# A helical minibinder on a Bacillales cupin domain

The surface covered by this binder was assembled from strands, loops and short helices. It offered a hydrophobic patch of leucine, phenylalanine and proline, with exposed backbone and charged side chains around it. It belongs to an (S)-ureidoglycine aminohydrolase cupin domain-containing protein from Bacillales, and the sequence shown may be just one domain of that protein.

Target sequence: MSEKTVTKTEKYNYLSQKPGVQLIKAGTYAKKELNGLLGIPALKSQIIDVPICSKDNALSLGYFSMQPSEDFEFTYTYLEVKVILSGKIVVRDDHGVKYVAEVGDVLIFTPETTVIFDKESDGEAIYTGHRLPEPSFM

The starting design, a 76-residue minibinder: SEAELRRREMEEQFREEEGTKQDFLALMEEARQMHADGELTEEELEEMLRMIENIIREAQRNFARRFDLDYEEMFG

A model of the two together, with the target as the first chain:
């Protein structure tokens, strides 16, 4: 029954291929540094990115953290919801408007949106993105 | 001088960015191989390639911004 849900790619371990309930314990996945990926050597920002579902409504889940260091730009080509777990995550939109998200706040990014993650960010967030796995995050 | 130090920093980061770009190109080739092997649909391949390319572009924009370069002249 579940074999047909993974016919398109076997490289990624999509969690939805196992029916029922799954618990991801904190610390299960190793963080990946963004500084090299984004070309900003002094950037202190990390992610954990987990493939959830590839079929119909592709979904990825992750953790994001950032410490005061450098701004970085990111252009979303997908919908993402980011919930702040600790500290603050500060973003600026392409009009220069600053959004300071603190514990419990939610940031929503829509496709074709460019933002700058502000260097004063010092916090952690959990996110979910409507997308296939990003290979460079793995 | 500070100008010389900044030029050396830029040249060093440019070499690092070229190495990182090769890693991204290898990921793109891996995705194409997965498609050739039937592990990705054509639509999935196109989306993954686009996502990798977006990360490459972000790194290039950040490099250009750090050294006050014209992105389009350097990478366009």
């Amino acid at each position: 029954m579940s074999e047909k849900t993974v016919t398109k790619t076997e490289k990624y371990n999509y969690l939805s291929q196992k029916p029922g309930v799954q618990l991801i314990k904190a610390g299960t996945y190793a963080k990946k540094e963004l500084n090299g990926l984004l070309g900003i050597p002094a950037l202190k920002s990390q992610i954990i990115d987990v493939p959830i579902c590839s079929k119909d409504n592709a979904l990825s889940l992750g953790y994001f953290s950032m410490q005061p260091s450098e701004d970085f730009e990111f252009t979303y080509t997908y919908l993402e919801v980011k919930v702040i777990l600790s500290g603050k995550i500060v973003v600026r939109d392409d009009h220069g408007v600053k959004y300071v998200a603190e514990v419990g706040d939610v940031l929503i990014f829509t496709p074709e949106t460019t933002v700058i993650f502000d260097k004063e960010s010092d916090g952690e967030a959990i996110y979910t993105g409507h997308r296939l796995p990003e290979p460079s995050f793995m | 001088s500070e100008a010389e130090l900044r030029r050396r920093e830029m040249e060093e980061q440019f070499r690092e960015e070229e190495g990182t770009k090769q890693d991204f190109l290898a990921l793109m080739e891996e995705a194409r191989q997965m498609h050739a092997d039937g592990e990705l649909t054509e639509e999935e391949l196109e989306e993954m390639l686009r996502m990798i390319e977006n990360i490459i572009r972000e790194a290039q924009r950040n490099f250009a911004r750090r050294f006050d370069l014209d992105y389009e002249e350097m990478f366009g």

All structures and binding outcomes here came from a structure prediction model, and none was measured in an experiment.

The binder met the target with two helices. Helix 1 ran past the target's G39, L37, S136 and K11, while helix 2 reached from the target's L132, across F137 and L38, to the strand carrying E73, F74 and T75. Each mutant was built on, and compared with, the best design up to that point, called the working design.

## The strand around E73

The edit E58N changed a helix 2 glutamate that lay against the target's E73 and F74 and hydrogen-bonded to T75, including its backbone. The modelled interface improved, and the edit was kept. N58 preserved the F74 contact and the backbone bond, while the binder's N54 now reached T77 and its N62 reached F72 and E73. Removing a negative charge beside E73 probably let the helix settle along the strand.

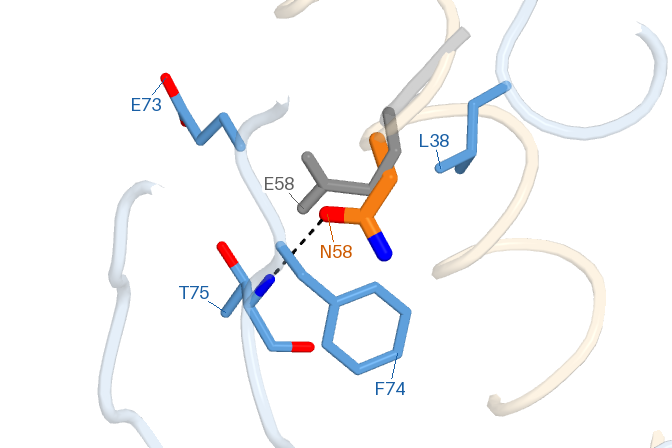
E58N beside the target's E73, F74 and T75, with the old side chain in gray, the new one in orange and target residues in blue. In every panel, a dashed line is a polar contact in that particular model; some don't hold up in repeat predictions, and the text doesn't count them.

Two turns along the helix, R65W replaced an arginine that formed a salt bridge with the target's E73. This was predicted to destabilize the complex, so the arginine stayed. The tryptophan found no lasting partner, and the binder's N62 came away from F72 and E73. A bulky, neutral ring apparently could not stand in for a flexible cation on this acidic stretch.

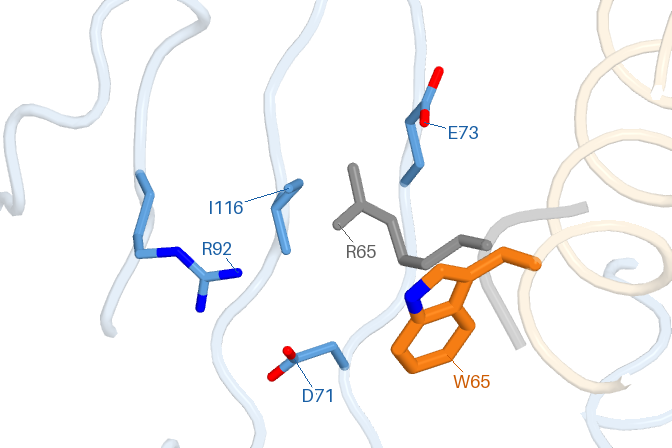
R65W with the target's D71, E73, R92 and I116.

## The short helices at P135 and L38

In helix 1, L27M altered a leucine resting on the target's P135 and S136. Predicted binding was essentially unchanged, and the working design kept its leucine. Methionine touched the same residues, suggesting that its extra reach found nothing more to cover.

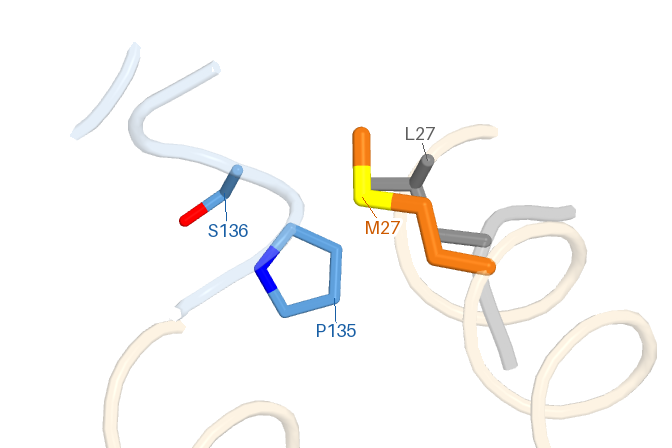
L27M next to the target's P135 and S136.

The mutant A59L enlarged a helix 2 alanine that faced the target's L38. The modelled interaction got stronger, and L59 joined the working design. Its partner was still L38, and further along the binder's R65 gained a salt bridge to D71. The larger side chain likely buried the target leucine more fully than a methyl group could.

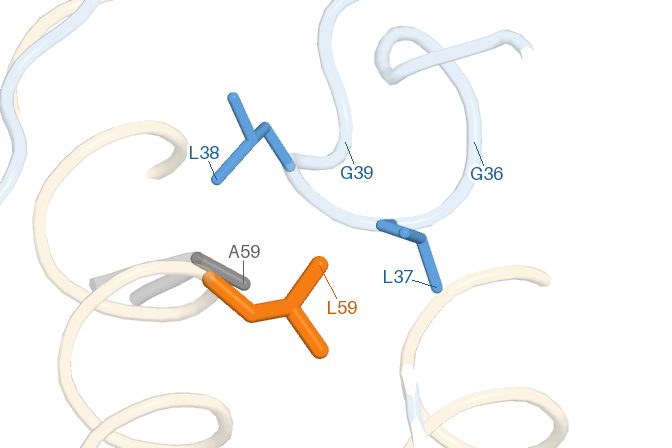
A59L against the target segment from G36 to G39.

## K11 and the surface around L132

E30R reversed the charge of a helix 1 glutamate paired with the target's K11. The result was a large predicted loss, and the edit was dropped. R30 made no stable contact, the binder's F24 and L27 left S136, and its E44 left L132. Its L40 now touched Y12, and its E43 came close to the similarly charged D56 of the target. Repulsion between arginine and K11 may have shifted the binder on its site.

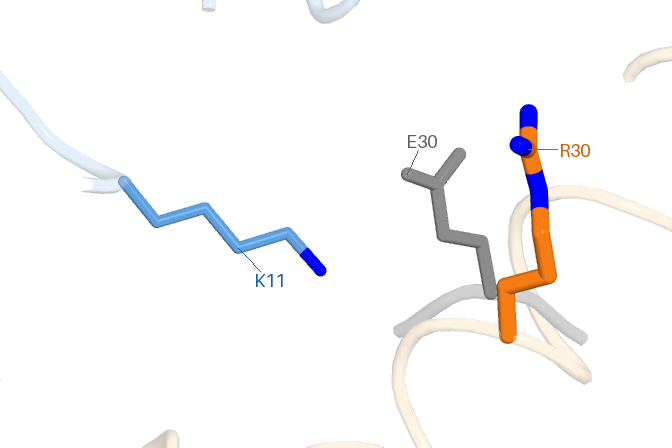
E30R and the target's K11.

The mutant E30Y/M48F/I55M changed that same glutamate, a methionine lying on the target's Y12 and L132, and an isoleucine touching its F74, E134 and F137. By the model, it was about as likely to bind as the working design, and it was set aside. Y30 had no consistent partner, F48 added P135 to its contacts, and M55 held only F137. The edits could each have been neutral or could have offset one another, and this mutant alone could not distinguish the two.

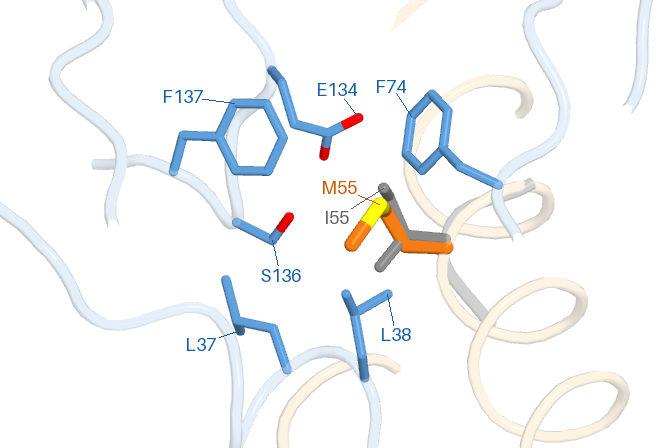
I55M, one edit of the combination, among target residues including F74, E134 and F137.

Near the start of helix 2, E44I replaced a glutamate that leaned on the target's L132. The modelled interface deteriorated sharply, and E44 was retained. Isoleucine still touched L132, but the binder's E47 lost its hydrogen bond to that residue's backbone, and M48 also lost contact with it. A greasy, β-branched side chain may have met L132 in a way that displaced these neighbours.

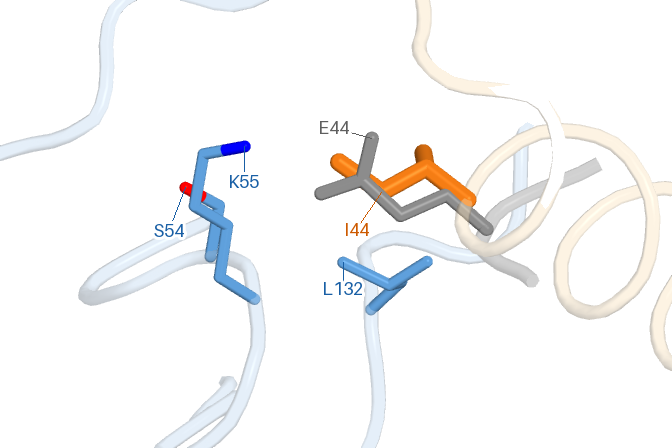
E44I with the target's S54, K55 and L132.

## From D71 to the hydrophobic patch

R65P removed an arginine that by now paired with the target's D71, lay against E73 and I116, and sat near the positive charge of R92. The mutant was far less likely to bind, by the model, and was not carried forward. The binder could no longer be placed reliably on the target, so there were no contacts to interpret. Proline lacks the amide hydrogen that a helix needs, and it probably distorted helix 2 as well as removing the salt bridge.

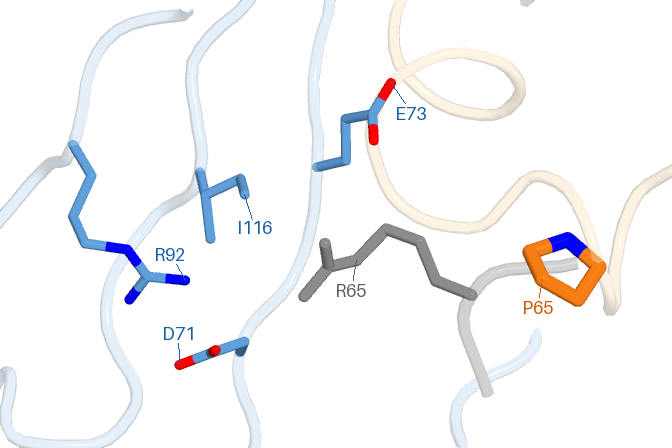
R65P laid onto the working design's pose, with the target's D71, E73, R92 and I116.

The single edit I55M changed the helix 2 isoleucine seated on the target's F74, E134 and F137. It was predicted to stabilize the complex and was adopted. M55 kept the same partners, and the binder's R66 gained a hydrogen bond to the backbone of G39. An unbranched, flexible chain plausibly fitted better against the aromatic rings. In the earlier combination M55 had reached only F137, so the accompanying edits seem to have masked its benefit.

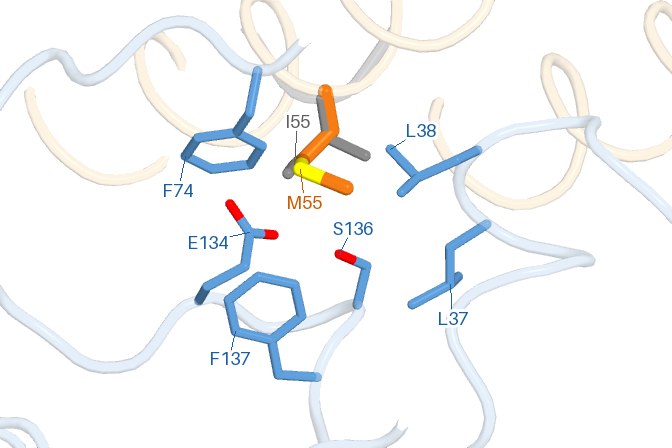
I55M with the target's L37, L38, F74, E134, S136 and F137.

E17N/F24Y/L59M changed a glutamate that only grazed the target's G39, a phenylalanine on L37 and S136, and the leucine facing L38. Together they gave a predicted gain, and all three entered the working design. N17 remained marginal, M59 stayed on L38, and Y24 kept S136 while hydrogen-bonding to the backbone of L37. The binder's R66 lost its bond to G39. The new tyrosine hydroxyl is an attractive explanation, but none of these edits was tested alone, so the gain belongs to the set.

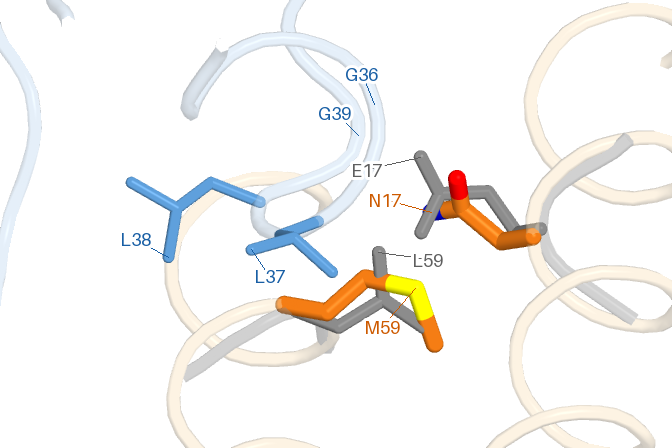
L59M and E17N around the target's G36, L37, L38 and G39.

## The loop from R131 to E134

M51Q put an amide in place of a helix 2 methionine spanning the target's R131, L132 and E134. The modelled interaction was about as strong as before, and M51 remained. Glutamine gave up E134 but kept the other contacts and hydrogen-bonded to the backbone of L132 and P133. Elsewhere in the binder, M48 gained P135, E47 lost its bond to L132, and the loop residue E39 left T9. The new bonds may simply have repaid what was lost.

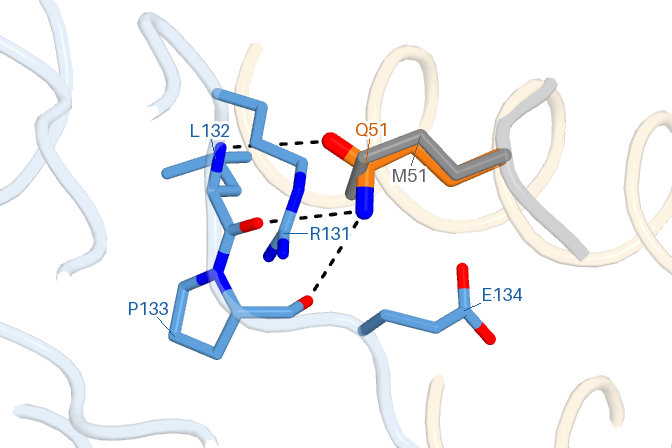
M51Q along the target's R131, L132, P133 and E134.

One turn earlier, M48F on its own replaced the methionine lying on the target's Y12 and L132. There was no clear predicted gain or loss, and the edit was not kept. The ring held those residues and extended to P133 and P135, while the binder's E39 lost T9. Methionine presumably covered this patch well enough already.

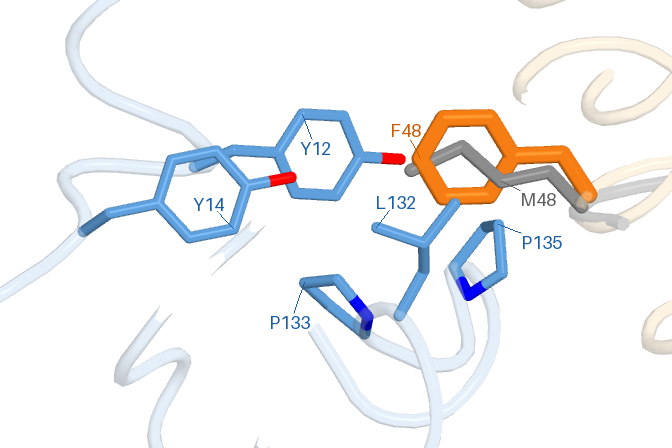
M48F among the target's Y12, Y14, L132, P133 and P135.

E47Q neutralized a binder glutamate that touched the target's L132 and hydrogen-bonded to its backbone. The modelled interface held level, leaving the working design as it was. Glutamine made both interactions, while the binder's M48 picked up P135 and its E39 slipped off T9. An amide can bond to backbone as a carboxylate can, so the charge seemed dispensable.

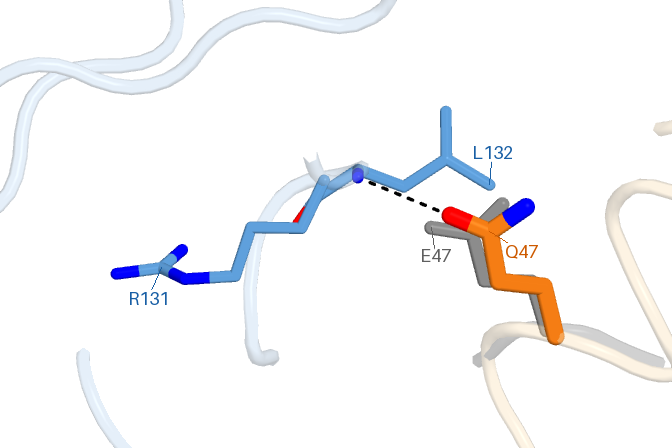
E47Q beside the target's R131 and L132.

## Around the rim

E30D shortened the binder glutamate that bridged to the target's K11. The predicted stability of the complex hardly moved, and E30 stayed. Aspartate made no persistent contact, so the salt bridge was evidently worth little. The large predicted loss with E30R therefore more likely came from introducing arginine than from breaking the pair.

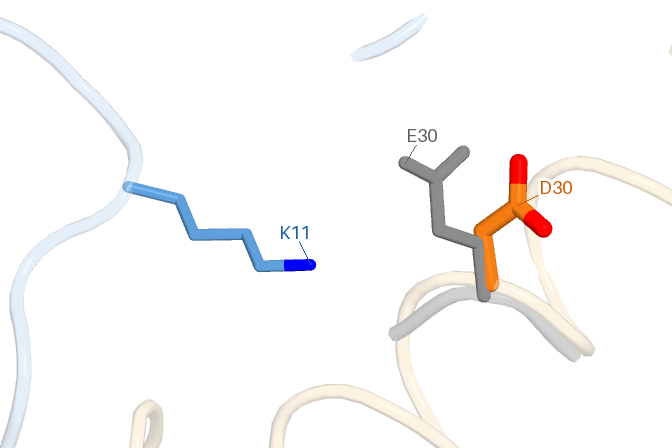
E30D and the target's K11.

In helix 2, N54T exchanged an asparagine that bonded to the backbone of the target's T75 and touched T77. The mutant was neither more nor less likely to bind, by the model, and was set aside. Threonine lay against both residues without the hydrogen bond, perhaps making up for it with close packing.

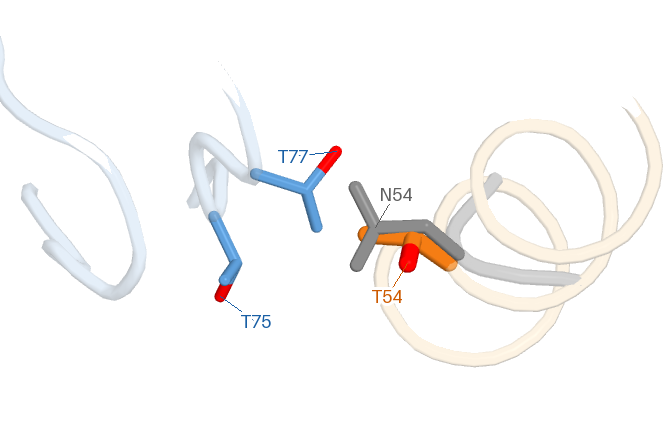
N54T facing the target's T75 and T77.

E44N placed a shorter, neutral side chain where the binder's glutamate leaned on the target's L132. Predicted binding stayed much the same, and the glutamate was kept. N44 still touched L132, and the binder's M48 added P135. Read alongside E44I, this suggested that the position did not need a charge, and that isoleucine's shape or hydrophobicity had been the trouble.

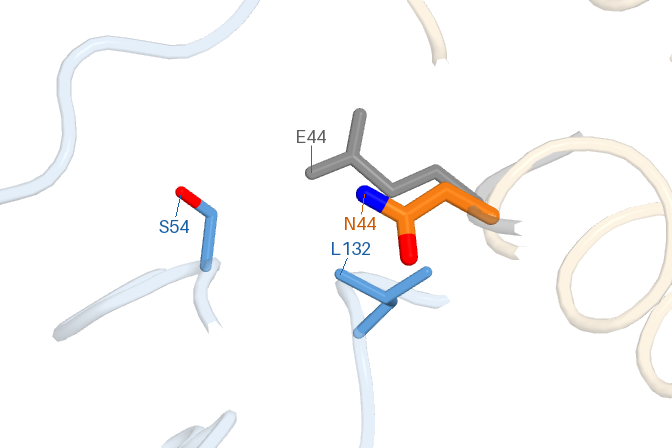
E44N with the target's S54 and L132.

L27Q put a polar residue in place of the helix 1 leucine on the target's P135 and S136. The modelled interface neither improved nor deteriorated, so L27 remained. Glutamine kept both contacts, though the binder's E39 parted from T9. With leucine, methionine and glutamine faring alike, a medium-sized side chain appeared to be sufficient here.

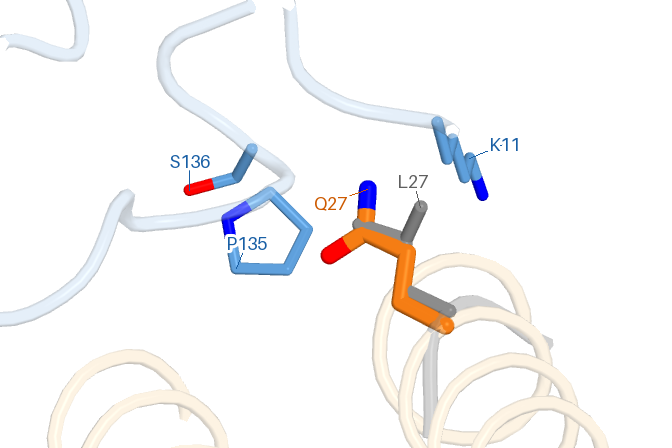
L27Q near the target's K11, P135 and S136.

Q13S trimmed a helix 1 glutamine that hydrogen-bonded to the backbone of the target's G39 and rested on P41. The edit was predicted to be neutral and was not adopted. Serine only brushed G39, but the binder's R66 now bonded to that backbone and lay against I40, which may have compensated.

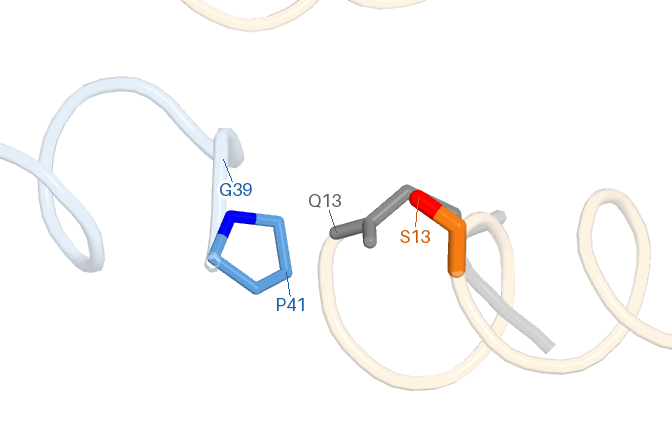
Q13S with the target's G39 and P41.

## The whole interface

The best design of the series carried E17N/F24Y/I55M/E58N/A59M, with position 59 having passed through leucine. By the model it was far more likely to bind than the starting design, and its interface was predicted with confidence.

Final sequence: SEAELRRREMEEQFRENEGTKQDYLALMEEARQMHADGELTEEELEEMLRMIENMIRNMQRNFARRFDLDYEEMFG

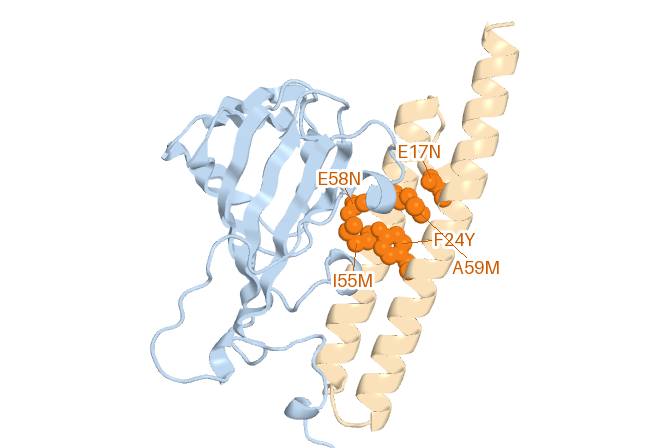
The final complex, with the target in pale blue, the binder in pale orange and the side chains that differ from the start as orange spheres.

On this target, the predictions favored a well-filled hydrophobic centre. Binder position 55 did better with methionine than isoleucine against the target's F74 and F137, and position 59 did better with leucine than alanine against L38. Methionine at 59 and a tyrosine at 24, bonded to the L37 backbone, were favored as a set with N17. Along the target's strand, the preference was for a neutral asparagine at 58 near E73 and an arginine at 65 within reach of D71 or E73.

Other positions were more forgiving in the model. Around the target's L132, binder position 48 accepted methionine or phenylalanine, 51 methionine or glutamine, and 44 and 47 an acid or an amide. Positions 13, 27 and 54 tolerated the substitutions tried, and touching more target residues did not by itself bring a predicted gain. The predictions argued against an acid at 58, arginine at 30 facing the target's K11, isoleucine in place of a polar residue at 44, and tryptophan or, above all, proline at 65.